# A nanobody against a gamma-glutamylcyclotransferase family protein

A surface that mixes exposed hydrocarbon with charged groups poses a double problem: a binder must cover the greasy parts without stranding the charges away from water. This site, on a gamma-glutamylcyclotransferase family protein from Bacillaceae, set helical phenylalanines and leucines beside glutamates and polar loops.

Target sequence: MKLFVYGTLMTGEGNHFFLTKARRLADRARVKGDLYDTGFGYPALVRGDGDVWGELYEVTSELLPAIDELEGFRAGRNWNLYYRTTTDVITNFGLQKALVYYYNKPVQSGNKIYSGDWKARS

Starting nanobody: EVQLQESGGGLVQAGGSLRLSCAASGSTVKDVILGWYRQAPGKQREVVAVIFSLGFTIYVDSVKGRFTISRDNAKNTVYLQMNSLKPEDTAVYYCNVRSRMLGGLNEWGKGTLVTVSS

Predicted structure:
């Protein structure tokens, strides 16, 4: 399964260790959407017309539930902090379908990351 | 609020074993990610092992096959069994609990010192 990551799971970020069992497919990829800082030490991806930069990984069926737990998603729960779905990911080797986590709380316009890149949030 | 208390640290000879415990108080730890981290003198804190609520575990390569993380949800406790200890395992070991679903829970214990003599 392919997973697009844009926050704390990226290379050099605090949760990247959780992807040690995953193969990296792209060092730099992007999705359509808008990126916000939640103020809790992790970003929010929401639907929108911007570009959000990240990395693409191949994850196993065993690893995916662990990443879901890290992201605060559980299938069948009546409310989740993030929702996992499929999106188009633009890579240097073409368009790829991948899983991604969308934030499911309101965002504040003053917290928008205009670069679309969590690593460039300061 | 969750408070964490580590125990089981101490001085041990190389090749020996220790079992660390971390008791959580204040809330149940059923639906949380539990972990052990360590910090050697002059180094950054590093992850050692993590256990997810459904039992999936991740270890840093340097401890694979030697260390085992486990949890007892009835006792609100996470353990680290450390076997075949080496001098490079000498560090302060910290327990961590985290969950994004519990309002962004991320709490650390005060640490327990493990010294492995050659």
């Amino acid at each position: 399964m392919k997973l697009f990551v844009y926050g704390t799971l990226m290379t050099g970020e605090g949760n990247h260790f959780f992807l040690t069992k995953a193969r990296r497919l792209a060092d730099r990829a992007r999705v359509k959407g808008d990126l916000y800082d939640t103020g809790f030490g992790y970003p929010a991806l929401v639907r929108g017309d911007g570009d959000v930069w990240g990395e693409l990984y191949e994850v196993t069926s065993e690893l995916l539930p662990a990443i879901d737990e890290l992201e605060g998603f559980r299938a069948g729960r009546n409310w989740n902090l993030y929702y996992r779905t499929t999106t188009d990911v633009i890579t240097n080797f073409g368009l790829q379908k991948a899983l991604v986590y969308y934030y499911n709380k309101p965002v504040q316009s003053g917290n928008k990351i205009y670069s679309g890149d969590w690593k460039a949030r300061s | 609020e969750v408070q964490l208390q580590e125990s089981g640290g101490g001085l041990v000879q190389a090749g020996g074993s220790l079992r660390l415990s971390c008791a959580a108080s204040g809330s149940t730890v059923k639906d949380v990610i539990l972990g052990w981290y360590r910090q050697a003198p002059g180094k950054q804190r590093e992850v050692v092992a993590v256990i997810f609520s459904l039992g999936f575990t991740i270890y840093v390569d340097s401890v694979k096959g030697r260390f085992t993380i486990s949890r007892d949800n009835a006792k609100n406790t996470v353990y680290l069994q450390m076997n075949s200890l080496k001098p490079e395992d000498t560090a302060v070991y910290y327990c961590n609990v985290r969950s994004r679903m519990l309002g962004g829970l991320n709490e650390w214990g005060k640490g327990t010192l493990v010294t492995v003599s050659s």

All structures and binding outcomes here were computed, not measured. Numbering runs sequentially along each chain, without an antibody scheme, and mutations always refer to the binder.

## The CDRs around target Leu70

The predicted grip of the first candidate, S53N/Y59W/R98P, loosened greatly. Binder Asn53 kept serine's hydrogen bonds to target Glu69, while Trp59 found no lasting partner. Pro98 exchanged a hydrogen bond to target Asn15 for contact with Phe18, and CDR2 packing thinned. Proline may have distorted the backbone, but its effect was not isolated.

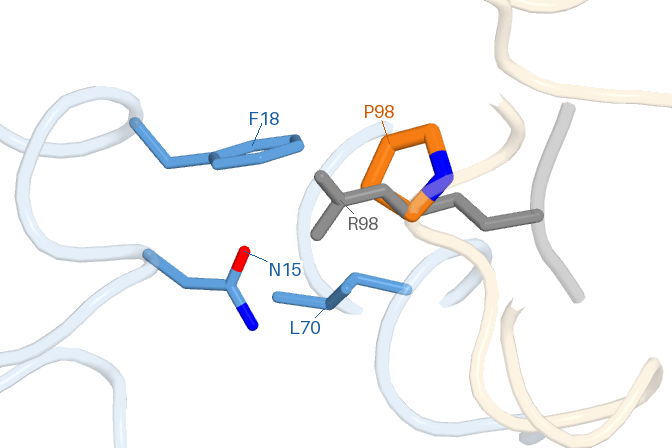
R98P near target Asn15, Phe18 and Leu70, with the old side chain gray, the new one orange and target residues blue. Each close-up shows one of several predicted models, with close polar atoms joined by dashes; the discussion ignores those that don't recur across predictions.

The computed verdict on D31E/I33K/F56Y was a probable large loss in affinity. Originally, binder Asp31 paired with target Arg74, Ile33 lay against target Glu69 and Leu70, and Phe56 covered target Lys21, Glu62, Leu63 and Ala66. The candidate could not be placed reliably, leaving its new contacts unknown.

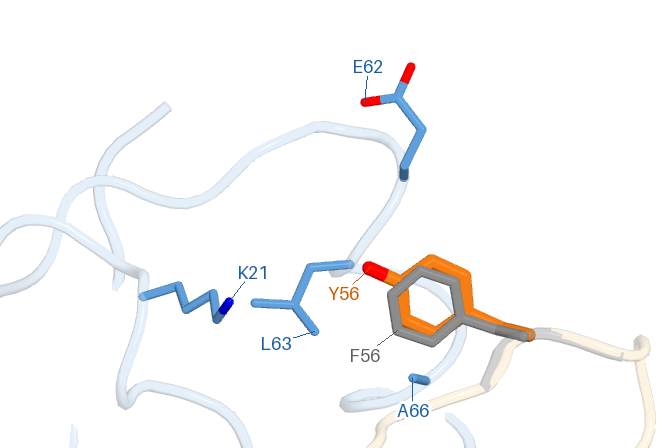
F56Y beside target Lys21, Glu62, Leu63 and Ala66.

With R98Y, modelled binding got better, and this candidate became the running best. Arginine's hydrogen bond to target Asn15 gave way to a ring resting on Leu70. Covering that leucine apparently outweighed both the lost bond and CDR2's lost contacts with target Lys21.

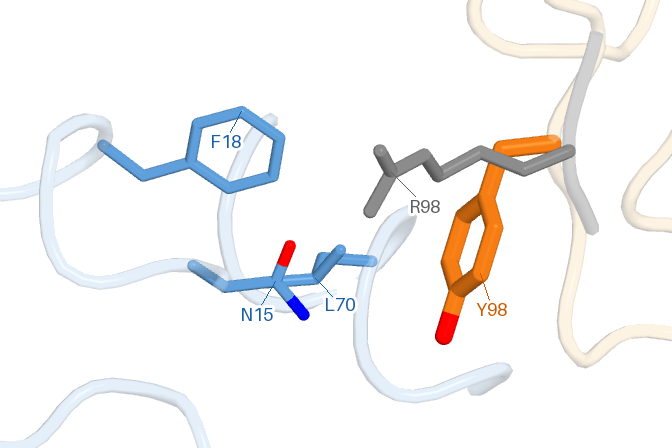
R98Y among target Asn15, Phe18 and Leu70.

The binder bearing V32N/I33S/Y98G was predicted to stick far worse than the running best, and no dependable binding geometry emerged. Its Val32 had only grazed target Glu69, whereas Ile33 and Tyr98 had both covered target Leu70. Shrinking them together plausibly stripped that cover away.

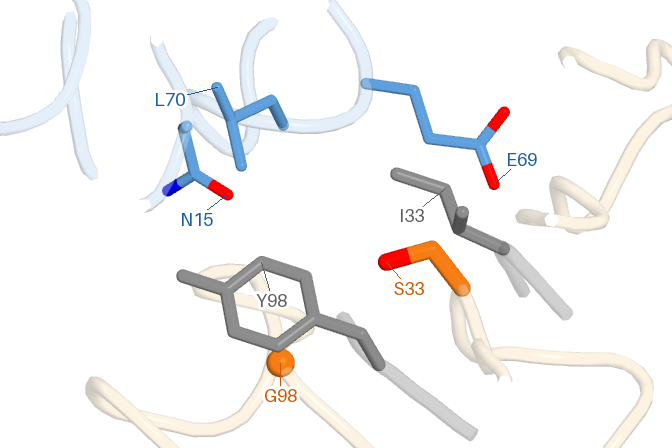
I33S/Y98G with target Asn15, Glu69 and Leu70.

## The helical face and target Glu71

Set against the running best, V50W was indistinguishable in predicted binding and was not kept. Valine had touched target Phe17 and Phe18, while tryptophan reached Asn15, Phe18 and Leu70. The larger side chain seemed merely to trade one patch for another.

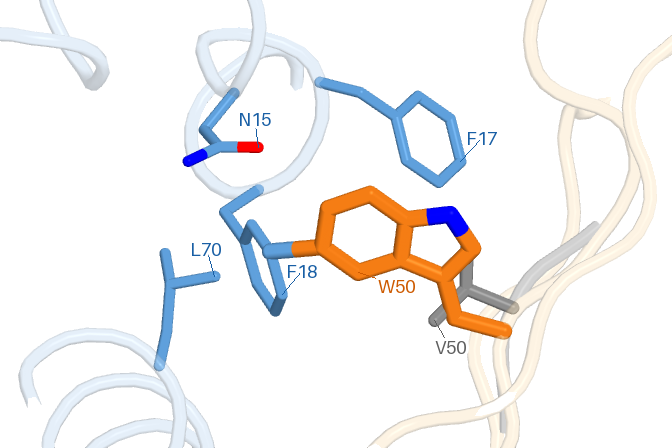
V50W among target Asn15, Phe17, Phe18 and Leu70.

The modelled grip of R100Y loosened sharply. Tyrosine still lay against target Tyr42, Glu71 and Leu81 and added Leu70, but arginine's salt bridge to Glu71 and hydrogen bond to Thr8 disappeared. Packing apparently could not replace a positive charge beside the carboxylate.

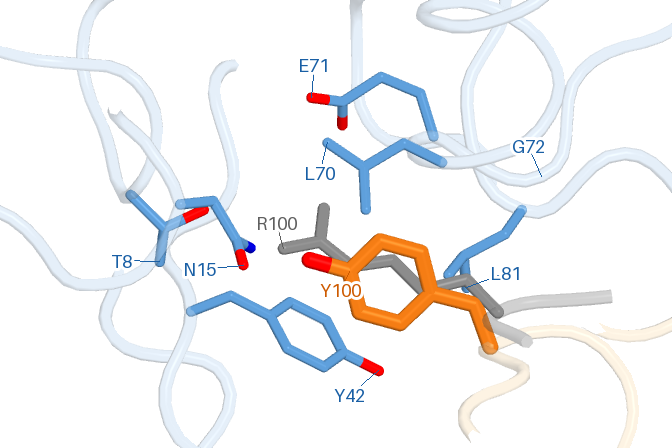
R100Y with target Thr8, Tyr42, Leu70, Glu71 and Leu81.

V50A/L54Y/F56L probably made no real difference to computed affinity and was set aside. Binder Ala50 kept target Phe18 but lost Phe17, and Leu56 largely gave up phenylalanine's hold on target Leu63 and Ala66. Binder Tyr54 may have compensated by meeting target Pro65 and hydrogen bonding to the Ala66 backbone.

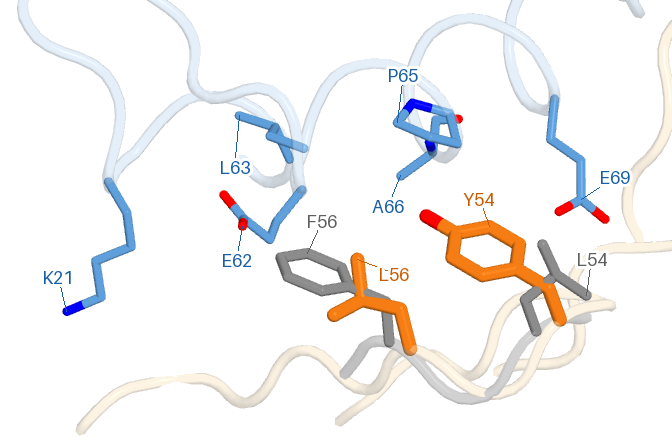
L54Y/F56L near target Glu62, Leu63, Pro65, Ala66 and Glu69.

When it came to V32A/Y98S/R100L, predicted binding got worse. Binder position 32 stayed peripheral, and Ser98 no longer reached target Leu70. Binder Leu100 preserved packing but lost the polar bonds to target Thr8 and Glu71. Either loss could have been responsible.

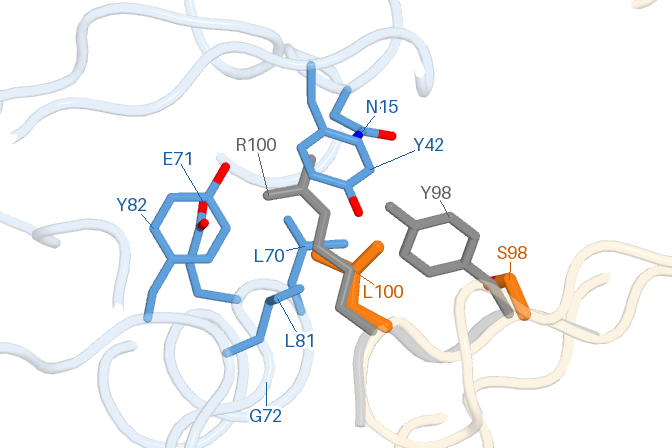
Y98S/R100L with target Tyr42, Leu70, Glu71 and Leu81.

The binder bearing I58F was expected to stick better than the running best, so this mutation joined R98Y. Isoleucine had contacted target Phe17 and Phe18, whereas phenylalanine here engaged only Phe18. Elsewhere, binder Met101 gained target Trp79 and Leu81. A better hydrophobic fit was possible, although the contacts did not clearly explain the gain.

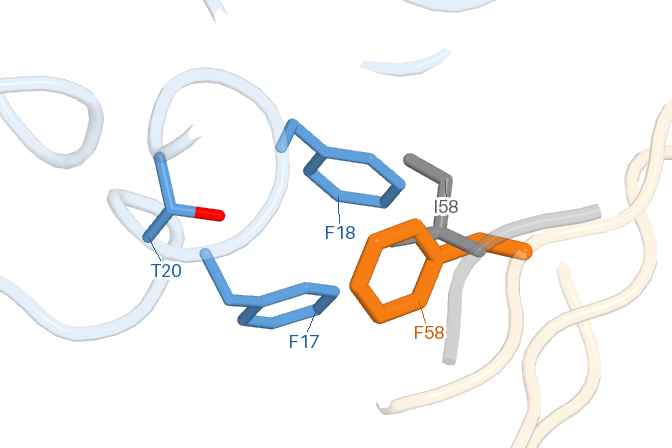
I58F beside target Phe17, Phe18 and Thr20.

## CDR1 and CDR2 near target Glu69

Compared with the running best, I33M proved inferior in modelled binding. Methionine retained target Leu70 but let go of Glu69. Compact, branched isoleucine perhaps fitted this space better than a longer, flexible chain.

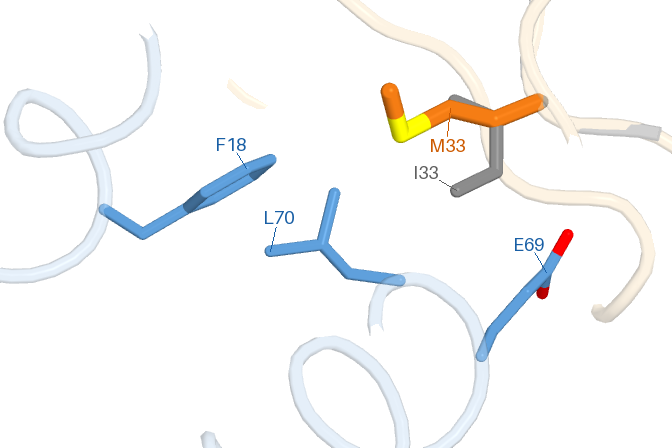
I33M near target Phe18, Glu69 and Leu70.

The predicted grip of F52M/F56M/G103E tightened, and all three mutations were carried forward. Binder Met52 covered target Phe18, Ala66 and Glu69 as phenylalanine had, Met56 gave up target Pro65, and Glu103, like glycine, only brushed target Phe40. Binder Phe58 gained target Ala66, while binder Lys64 approached the like charge of target Lys21. These mixed shifts offered no clear cause.

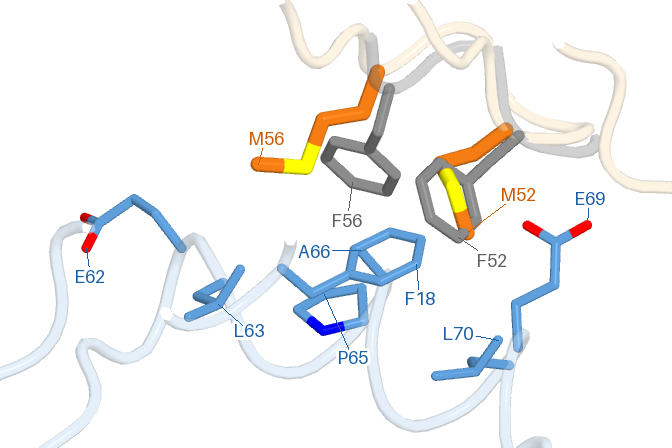
F52M/F56M with target Phe18, Leu63, Pro65, Ala66 and Glu69.

The prediction for I33Y was a probable loss in affinity. Tyrosine kept target Leu70 and left Glu69, adding contact with Phe18 and a hydrogen bond to Asn15. Binder Arg100 also lost its bond to the target Leu70 backbone. As with methionine, a longer side chain seemed to suit the space poorly, despite its new partners.

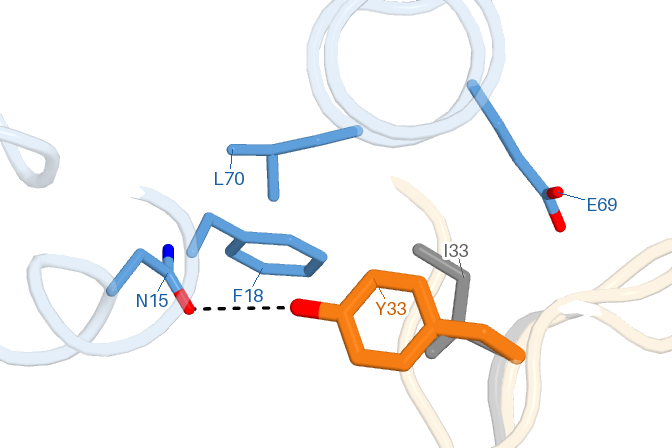
I33Y among target Asn15, Phe18, Glu69 and Leu70.

## CDR3 beside target Tyr42

Y98F could not be distinguished from the running best in computed binding, so tyrosine stayed. Phenylalanine still covered target Leu70 and also touched Tyr42. This suggested that the ring mattered and the hydroxyl was dispensable.

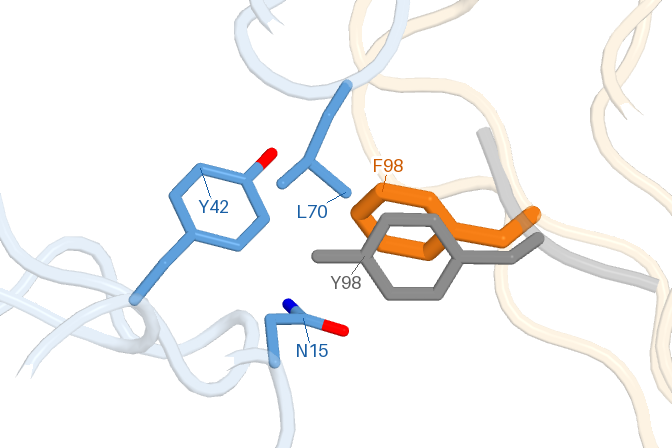
Y98F near target Asn15, Tyr42 and Leu70.

The modelled grip of G104R neither tightened nor loosened, and glycine remained. Where glycine had hardly met the target, arginine lay against its Phe40 and Leu81 and hydrogen bonded to its Tyr42 and Tyr103. Repulsion from target Lys105, and loss of the bond between binder Arg100 and target Thr8, may have cancelled those gains.

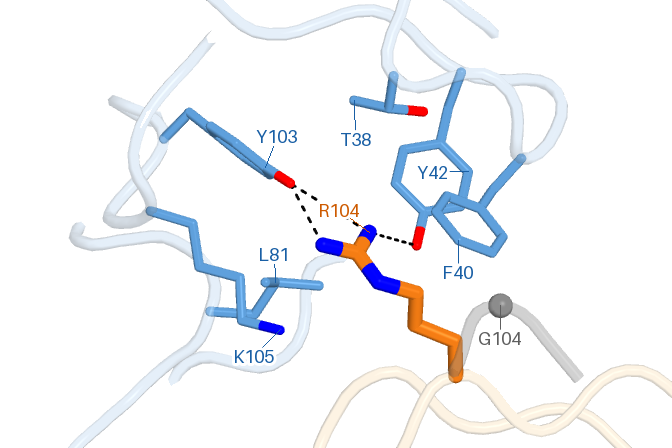
G104R with target Phe40, Tyr42, Leu81, Tyr103 and Lys105.

## CDR2 and the tip of CDR3

F58L probably brought no real change in predicted affinity and was not adopted. In the running best, phenylalanine now spanned target Phe17, Phe18, Leu63 and Ala66. Leucine kept only Phe18, while binder Met56 took up target Ala66. An aromatic ring thus appeared unnecessary in this setting, perhaps because a neighbour could compensate.

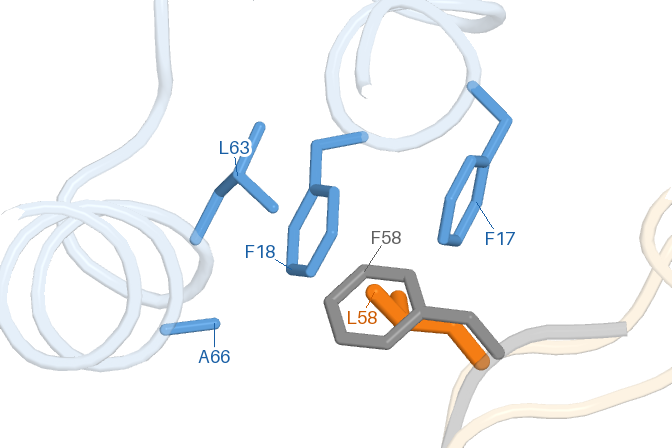
F58L beside target Phe17, Phe18, Leu63 and Ala66.

With S53L, computed binding stayed where it was, and serine was retained. The side-chain hydrogen bond to target Glu69 vanished, but the backbone bond survived. Binder Leu54 added packing and its own backbone bond to that glutamate, plausibly making up the difference.

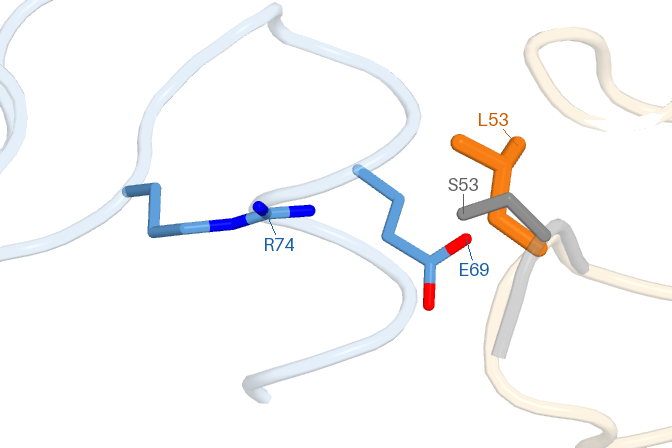
S53L near target Glu69 and Arg74.

The binder bearing M52F/Y98R/M101L was predicted to stick worse than the running best. Its Phe52 kept methionine's partners, Arg98 abandoned target Leu70 for Asn15, and Leu101 held target Gly72 and Arg77 but lost Trp79 and Leu81. Undoing R98Y was a likely contributor, though not isolated here.

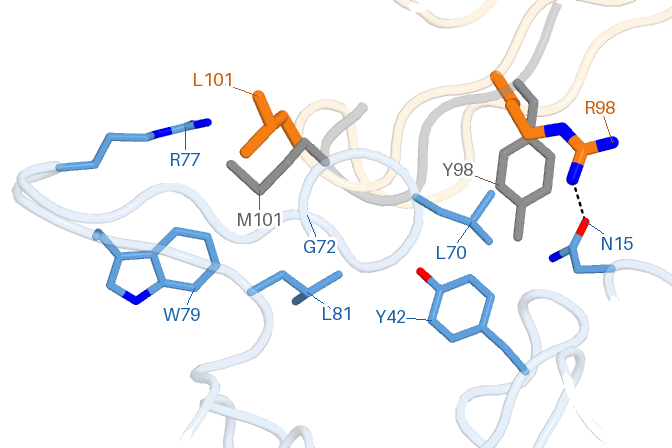
Y98R/M101L with target Asn15, Leu70, Gly72, Arg77, Trp79 and Leu81.

Set against the running best, M52F alone was indistinguishable in modelled binding, and methionine stayed. Both side chains covered target Phe18, Ala66 and Glu69. By inference, the preceding loss came from Y98R, M101L or both, and the earlier gain from F52M/F56M/G103E owed little to F52M.

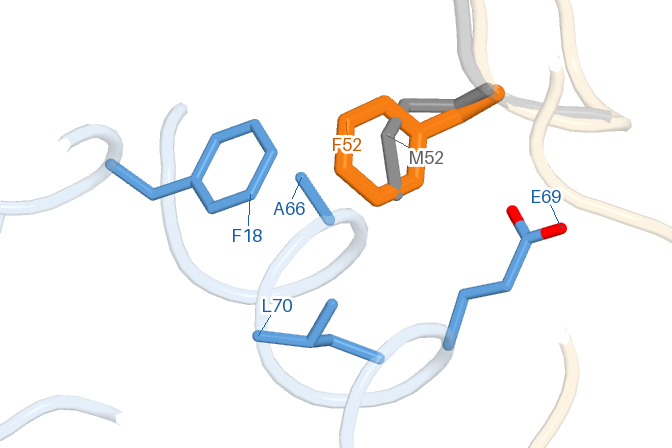
M52F among target Phe18, Ala66, Glu69 and Leu70.

## The assembled interface

The best design carried F52M/F56M/I58F/R98Y/G103E and was predicted to bind far better than the start, with a confidently modelled interface.

Final sequence: EVQLQESGGGLVQAGGSLRLSCAASGSTVKDVILGWYRQAPGKQREVVAVIMSLGMTFYVDSVKGRFTISRDNAKNTVYLQMNSLKPEDTAVYYCNVYSRMLEGLNEWGKGTLVTVSS

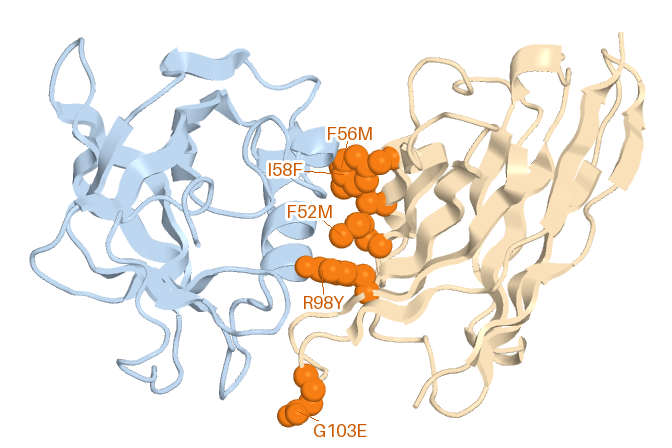
The final complex, with the target pale blue, the binder pale orange and side chains that differ from the start as orange spheres.

The predictions favored hydrophobic cover for target Leu70, supplied by isoleucine at binder position 33 and an aromatic ring at 98. Beside these they favored Arg100, paired with target Glu71, while binder Met101 lay along the target loop containing Arg77 and Trp79.

CDR2 allowed more latitude. Methionine or phenylalanine served at 52, and phenylalanine or leucine at 58, against the patch around target Phe18. Backbone hydrogen bonds near binder position 53 seemed sufficient for target Glu69.

The predictions disfavored lengthening binder residue 33, removing the ring at 98, or replacing the charge at 100 with packing alone. Extra bulk at 50 or 104 made new contacts without improving expected affinity.